Student: The target is a PqqD family protein from unclassified Theionarchaea: MRLFVVKTGGRTLRVRKEDFGCAILDRDLYVEGNETVYKVLELFSQGKTLEEAIHILAERENASPEEVRKDVLSLIKMFNDFGWFCEFTETEGE

The starting nanobody, numbered sequentially, is: EVQLVESGGGVVQPGGSLRLSCVASRITPDPMPGAWYRQTPGNQRDWLATIYPHDTKAYADSVKGRFTVSRDNAKNTVYLQMNSLRPEDTALYYCRDEIRGYWGQGTLVTVSS

Predicted complex (target, then binder):
């Protein structure tokens, strides 16, 4: 079964693998992401830090960490629109 | 200034389908991030769906599985495919450019026998 949960900011994201990438449920929000979104969320569910996830993805994709960092940070910015992973881009106490 | 024009609304029976279109008045260098909202009289506009770059799509729980958002960048158009329509889907439907904050004027959808 390809189902896991990721917690962020008091929310619990339920993530399911799909042919197009993944489906994500956050209470009253449903998101369809691509394969990269799935891989990033899976690493966060395993407790990886942002830096660890970037390194792991770069190794798996045989890509430069700099390019992967750019892509991952772009995804985090989009996730912030949903209220997800804002802790990665804000100082504590915001 | 970019103007957004919605179209495709109309009267349809319950269980029917409609496809709404939202055309921006001019092409921009970035893909238009498009969102759909709807409004009934006396209520705030409710967010329904947004399409982001690279095909990420977000939906309100109330419409997931029934509505699909899509974009044709060559036509500078965002679509909302609405299936399995119900009477409670009756509303004025708006598109919005989420980055620039522009709204269209709305297209009316009526679902009734």
């Amino acid at each position: 079964m390809r189902l896991f949960v990721v917690k962020t900011g008091g929310r619990t994201l339920r993530v399911r693998k799909e042919d197009f990438g993944c489906a994500i449920l956050d209470r009253d929000l449903y998101v369809e992401g691509n394969e990269t979104v799935y891989k990033v969320l899976e690493l966060f569910s395993q407790g990886k830090t942002l830096e660890e996830a970037i390194h792991i993805l770069a190794e798996r994709e045989n890509a430069s960490p700099e390019e992967v960092r750019k892509d991952v940070l772009s995804l985090i910015k989009m996730f912030n629109d949903f209220g997800w992973f804002c802790e990665f881009t804000e100082t504590e106490g915001e | 200034e970019v103007q957004l024009v919605e179209s495709g609304g109309g009267v349809v029976q319950p269980g029917g389908s409609l496809r709404l279109s939202c055309v921006a008045s001019r092409i921009t260098p970035d893909p238009m991030p498009g969102a759909w909202y709807r409004q009934t009289p006396g209520n705030q506009r409710d967010w329904l769906a947004t399409i982001y770059p690279h095909d990420t799509k977000a939906y309100a729980d109330s419409v997931k599985g029934r509505f699909t958002v899509s974009r044709d960048n060559a036509k500078n158009t965002v679509y909302l495919q609405m299936n399995s329509l119900r009477p409670e889907d009756t509303a004025l439907y708006y598109c919005r450019d989420e980055i620039r904050g522009y709204w269209g004027q709305g297209t009316l959808v009526t679902v009734s026998s």

Tutor: All structures and binding changes here are computed predictions, not laboratory measurements.

Student: Binder D30 has no steady contact, and H54 in CDR2 grazes target N34. Is predicted binding stronger or weaker with D30E and H54G?

Tutor: Stronger, making this the current lead. E30 makes no steady contact, but G54's backbone hydrogen-bonds to target N34. Glycine may let the loop approach more closely, though neither mutation is tested alone.

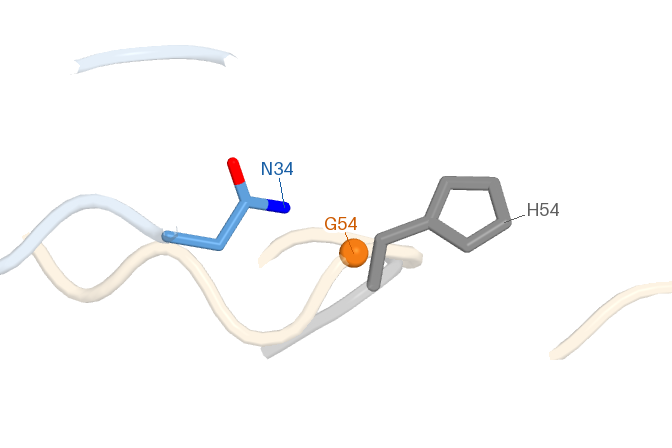
H54G beside target N34, with the old side chain gray, the new residue orange and the target blue. Only one of the repeated predictions is pictured each time, with dashes for its possible hydrogen bonds; the description keeps to bonds found in a majority of the models.

Student: Are E30V, M32P and G54L likely to reinforce the interaction? Only G54 has a steady contact, with target N34.

Tutor: No, likely badly undermined, with no reliable binding pose. Leucine may crowd the site, or proline may distort CDR1.

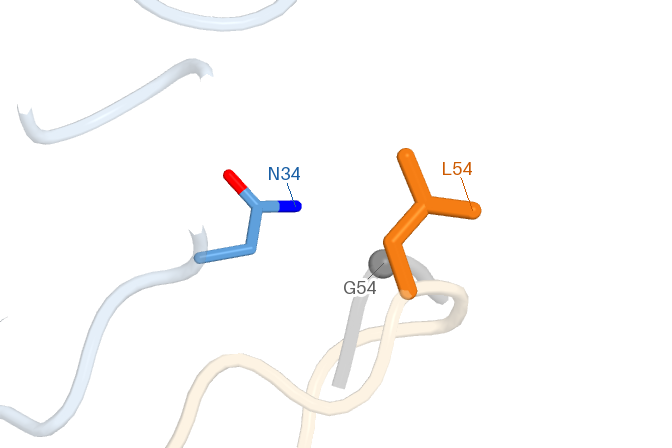
G54L near target N34, overlaid on the earlier pose.

Student: Binder T56 rests against target G33 and M78, while T28 and P53 lack steady contacts. Is predicted binding lower or higher after T28L, P53E and T56I?

Tutor: Higher, so all three join the current lead. I56 keeps those contacts and adds target N34 and V37, while L28 and E53 stay unengaged. Isoleucine plausibly fills this largely nonpolar patch better.

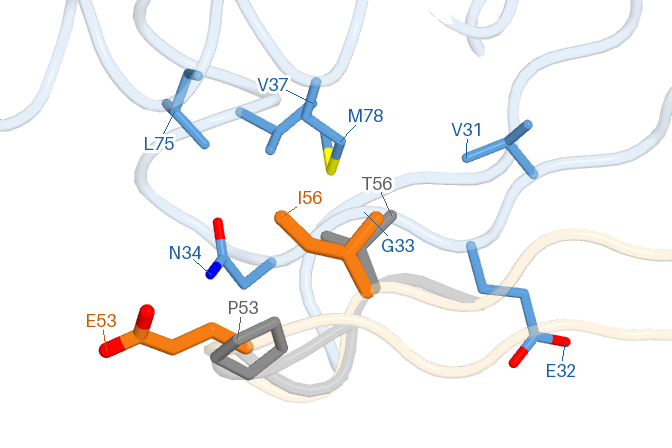
T56I and P53E, with target G33, N34, V37 and M78.

Student: Binder Y52 packs against target M78 and F82, G54 bonds to target N34, and D55 brushes target E32. Do Y52K, G54R and D55H predict stronger or weaker binding?

Tutor: Much weaker. K52 and R54 form salt bridges with target D81 and D71, respectively, and H55 meets target N34. But I56 shifts from target G33 and N34 toward F82. The new charge pairs may not compensate for losing the aromatic ring and rearranging the packing.

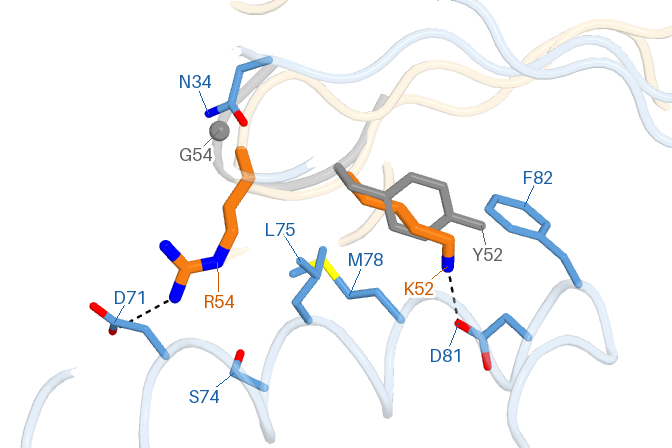
Y52K and G54R, with target N34, D71, M78, D81 and F82.

Student: Binder K57 and Y59 pair backbones with target E32 and Y30, respectively, and the two tyrosines pack together. Should K57N and Y59E reinforce binding?

Tutor: No, they likely undermine it severely, leaving no credible pose. Glutamate removes the ring and may be repelled by target E32.

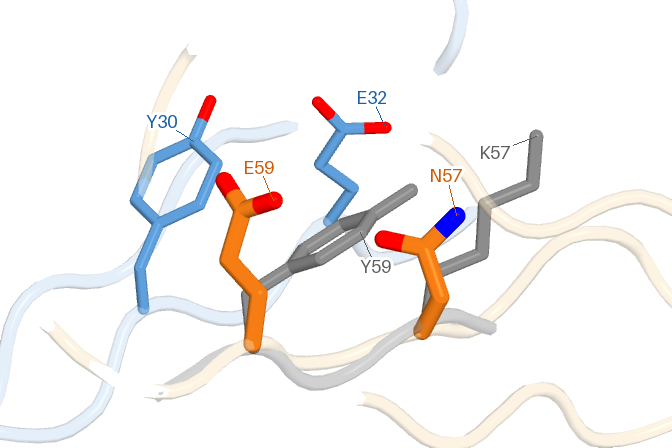
Y59E and K57N overlaid on the earlier pose, near target Y30 and E32.

Student: Is modelled binding lower or higher after Y52L and G54S, at the contacts with target M78, F82 and N34?

Tutor: Far lower, and the pose is uncertain. Leucine may not substitute for a flat ring, and even serine may restrict the loop.

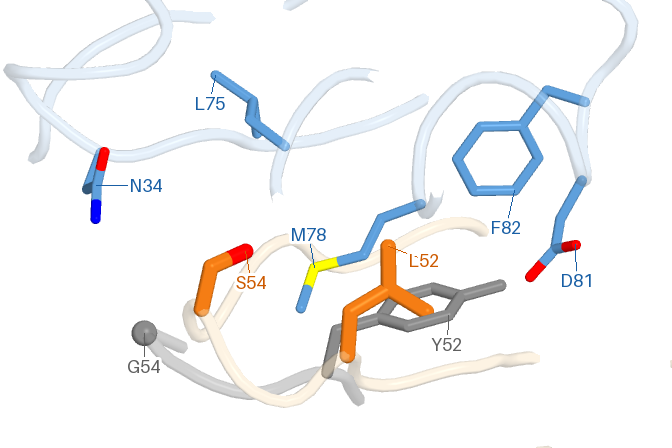
Y52L and G54S, with target N34, M78 and F82.

Student: G54H and I56T restore starting residues where the current lead touches target G33, N34, V37 and M78. Stronger or weaker, by prediction?

Tutor: Much weaker. H54 only skims target N34, S74 and L75, and T56 retains just target M78. This suggests that G54, I56 or both contribute to the earlier gains.

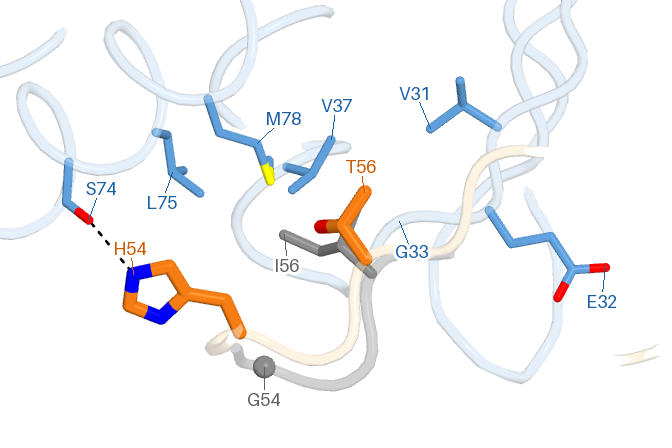
I56T and G54H, with target G33, V37, S74, L75 and M78.

Student: Binder K57 bonds to target E32's backbone, and A58 touches target F82. Are K57V and A58V likely to reinforce the interface?

Tutor: No, it is likely much weakened, with no dependable pose. Valine can still make backbone bonds, so extra bulk at 58 or the lost positive charge may matter.

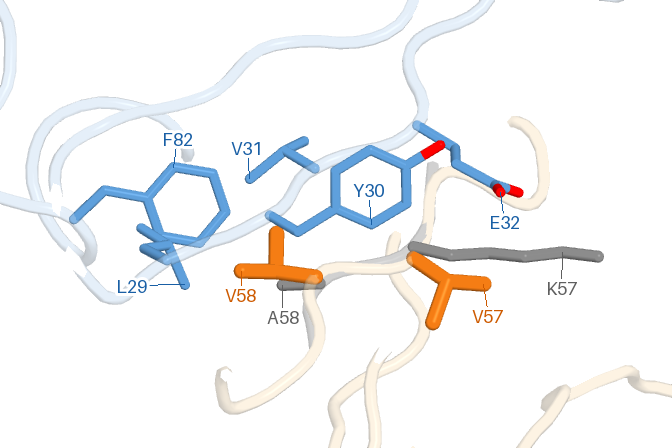
A58V and K57V overlaid on the earlier pose, near target E32 and F82.

Student: Is expected binding lower or higher after Y52D, G54E and D55L? The old residues meet target M78 and F82, N34, and, faintly, E32.

Tutor: Far lower, without a convincing pose. Two new acids near target D71 and D81 probably bring repulsion, besides costing the ring.

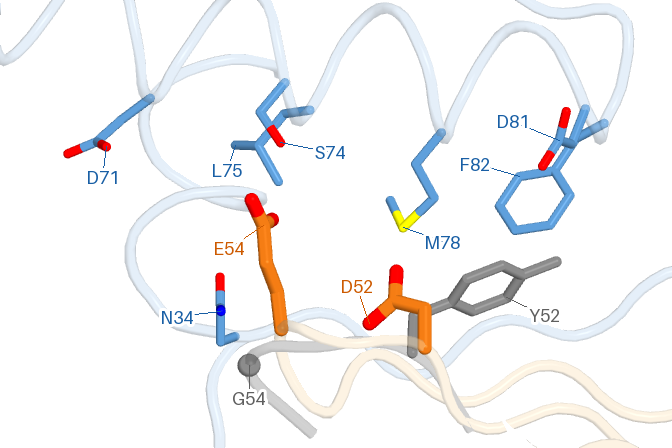
Y52D and G54E overlaid on the earlier pose, near target D71, M78, D81 and F82.

Student: Y52F and Y59N change the tyrosines lying against target M78, F82 and Y30. Is predicted binding stronger or weaker?

Tutor: Much weaker, with no trustworthy pose. Phenylalanine keeps a ring, so I suspect Y59N, but Y52's hydroxyl could matter too.

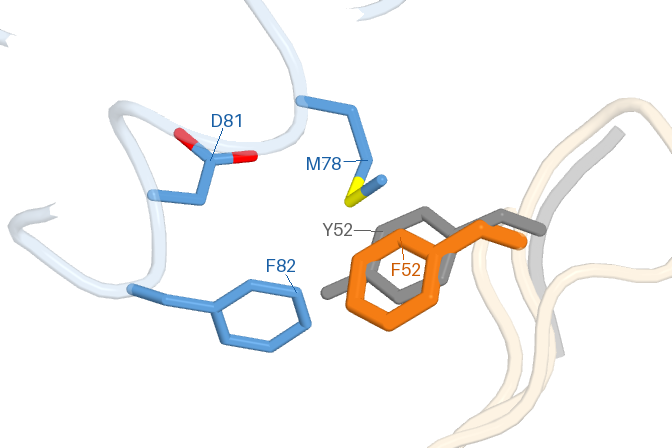
Y52F, with target M78, D81 and F82.

Student: Would Y52I and K57F reinforce the interaction, given Y52's packing on target M78 and F82 and K57's bond to target E32?

Tutor: No, they likely undermine it greatly, and no clear pose emerges. Hydrophobicity alone seems insufficient, since isoleucine lacks tyrosine's shape and phenylalanine lacks lysine's charge.

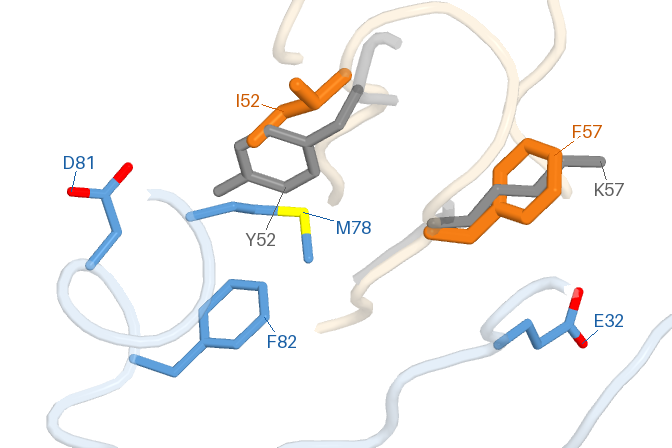
Y52I and K57F overlaid on the earlier pose, near target E32, M78 and F82.

Student: Binder D55 grazes target E32, K57 bonds to it, and A58 meets target F82. Is computed binding lower or higher after D55T, K57P and A58L?

Tutor: Far lower, with the pose unresolved. Proline has no backbone NH and suits strand pairing poorly, while leucine may overcrowd position 58.

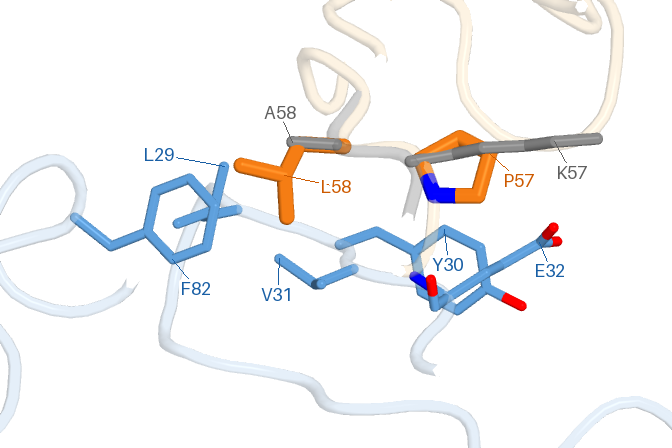
A58L and K57P overlaid on the earlier pose, near target E32 and F82.

Student: Binder P33 in CDR1 has no steady contact, and D55 brushes target E32. Do P33R and D55N predict stronger or weaker binding?

Tutor: Stronger, and both enter the current lead. R33 forms a salt bridge with target D81, while N55 still just brushes target E32. Adding a positive charge and removing a negative one plausibly suits this acidic surface, with the existing packing preserved.

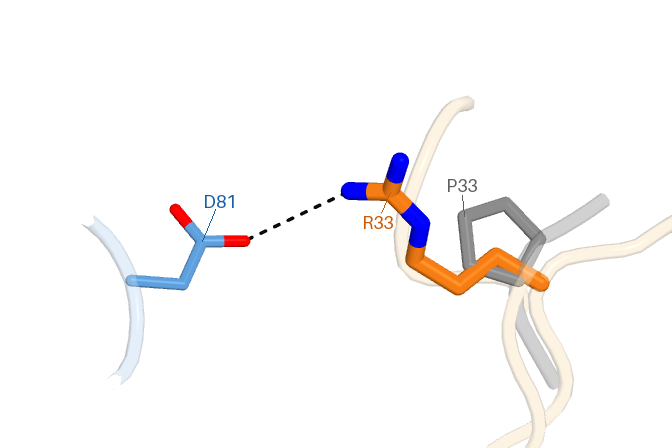
P33R beside target D81.

Student: Are Y52I, G54D and I56V likely to reinforce binding? These positions cover target G33, N34, V37, M78 and F82.

Tutor: No, likely sharply undermined, with no reliable pose. Losing the ring, the glycine's freedom or some of I56's reach could each contribute.

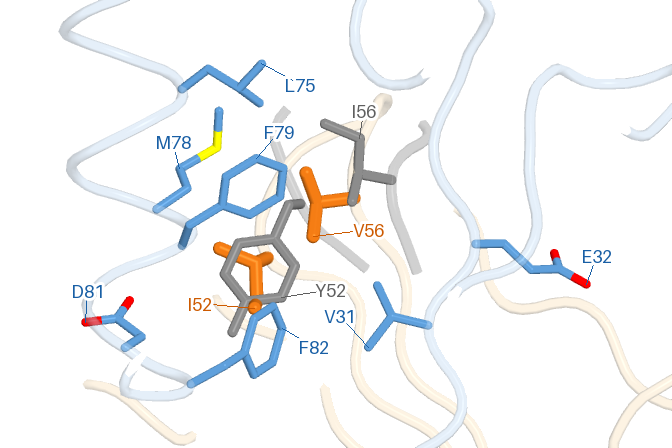
I56V and Y52I, with target L75, M78 and F82.

Student: Binder R33 pairs with target D81, and Y52 lies against target M78 and F82. Is predicted binding lower or higher after R33K and Y52T?

Tutor: Far lower, and the pose is doubtful. Lysine keeps the charge, so threonine's smaller surface seems the likelier cause.

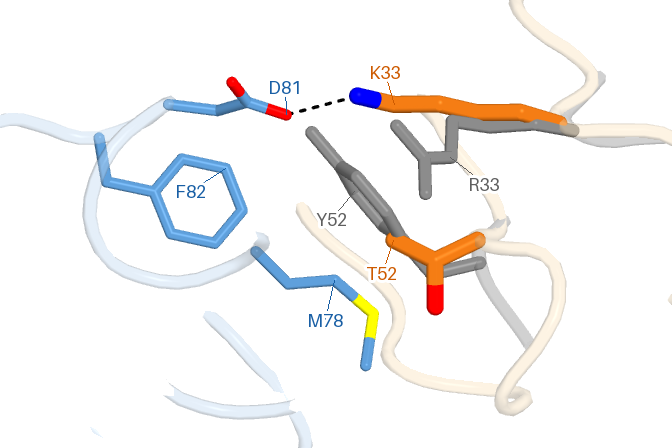
Y52T and R33K, with target M78, D81 and F82.

Student: Binder K57 bonds to target E32, while Y59 bonds to target Y30 and packs against both. With K57D and Y59L, is modelled binding stronger or weaker?

Tutor: Much weaker, with no credible pose. Aspartate may repel target E32, and leucine gives up the aromatic contact.

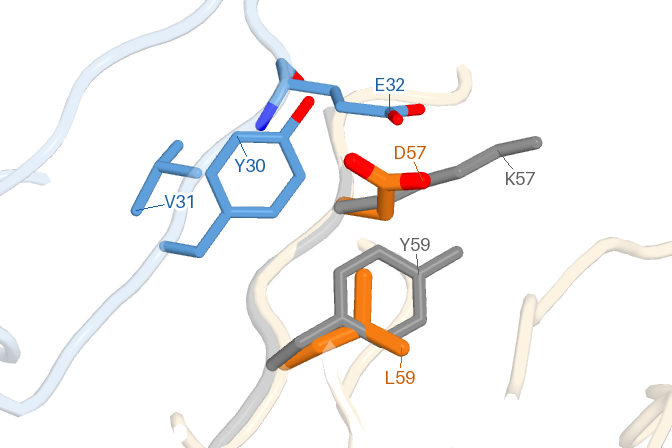
Y59L and K57D overlaid on the earlier pose, near target Y30 and E32.

Student: Should A58I and Y59V reinforce the interaction? A58 touches target F82, and Y59 touches target Y30 and E32.

Tutor: No, they likely undermine it greatly. I58 adds target L29 and V31, and V59 keeps the backbone bond but loses the side-chain packing. The added contacts apparently cannot replace the tyrosine, or isoleucine itself fits poorly.

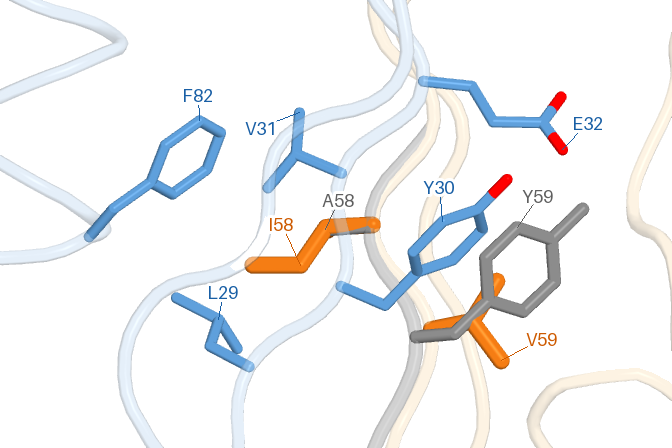
A58I and Y59V, with target L29, Y30, V31, E32 and F82.

Student: Which design is best overall?

Tutor: The current lead, carrying T28L, D30E, P33R, P53E, H54G, D55N and T56I. It has a confidently modelled interface and far better predicted binding than the start: EVQLVESGGGVVQPGGSLRLSCVASRILPEPMRGAWYRQTPGNQRDWLATIYEGNIKAYADSVKGRFTVSRDNAKNTVYLQMNSLRPEDTALYYCRDEIRGYWGQGTLVTVSS

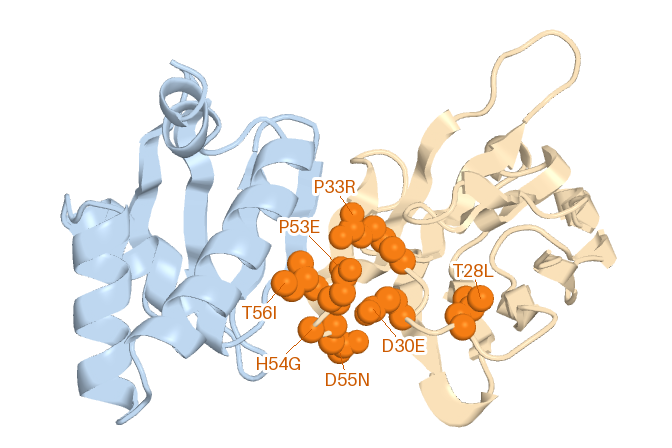
The final complex, with the target pale blue, the binder pale orange and mutated side chains as orange spheres.

Student: What does this target want from a binder?

Tutor: The predictions favor backbone pairing of binder K57, Y59 and D61 with target E32, Y30 and D28, respectively. Alongside, framework W47 and K64 pack against target L29 and Y30, though neither is varied here.

They favor tyrosines at binder 52, against target M78 and F82, and at 59, against target Y30. Binder 54 appears to suit glycine near target N34, 56 isoleucine reaching target V37 and M78, and 58 a small alanine beside target F82. Positive charge looks useful at binder 33, facing target D81, and perhaps at 57.

They disfavor replacing either tyrosine, enlarging 54 or 58, putting proline in the paired strand, and adding acids at 52, 54, 57 or 59. Every mutant combines mutations, so these individual preferences remain inferences.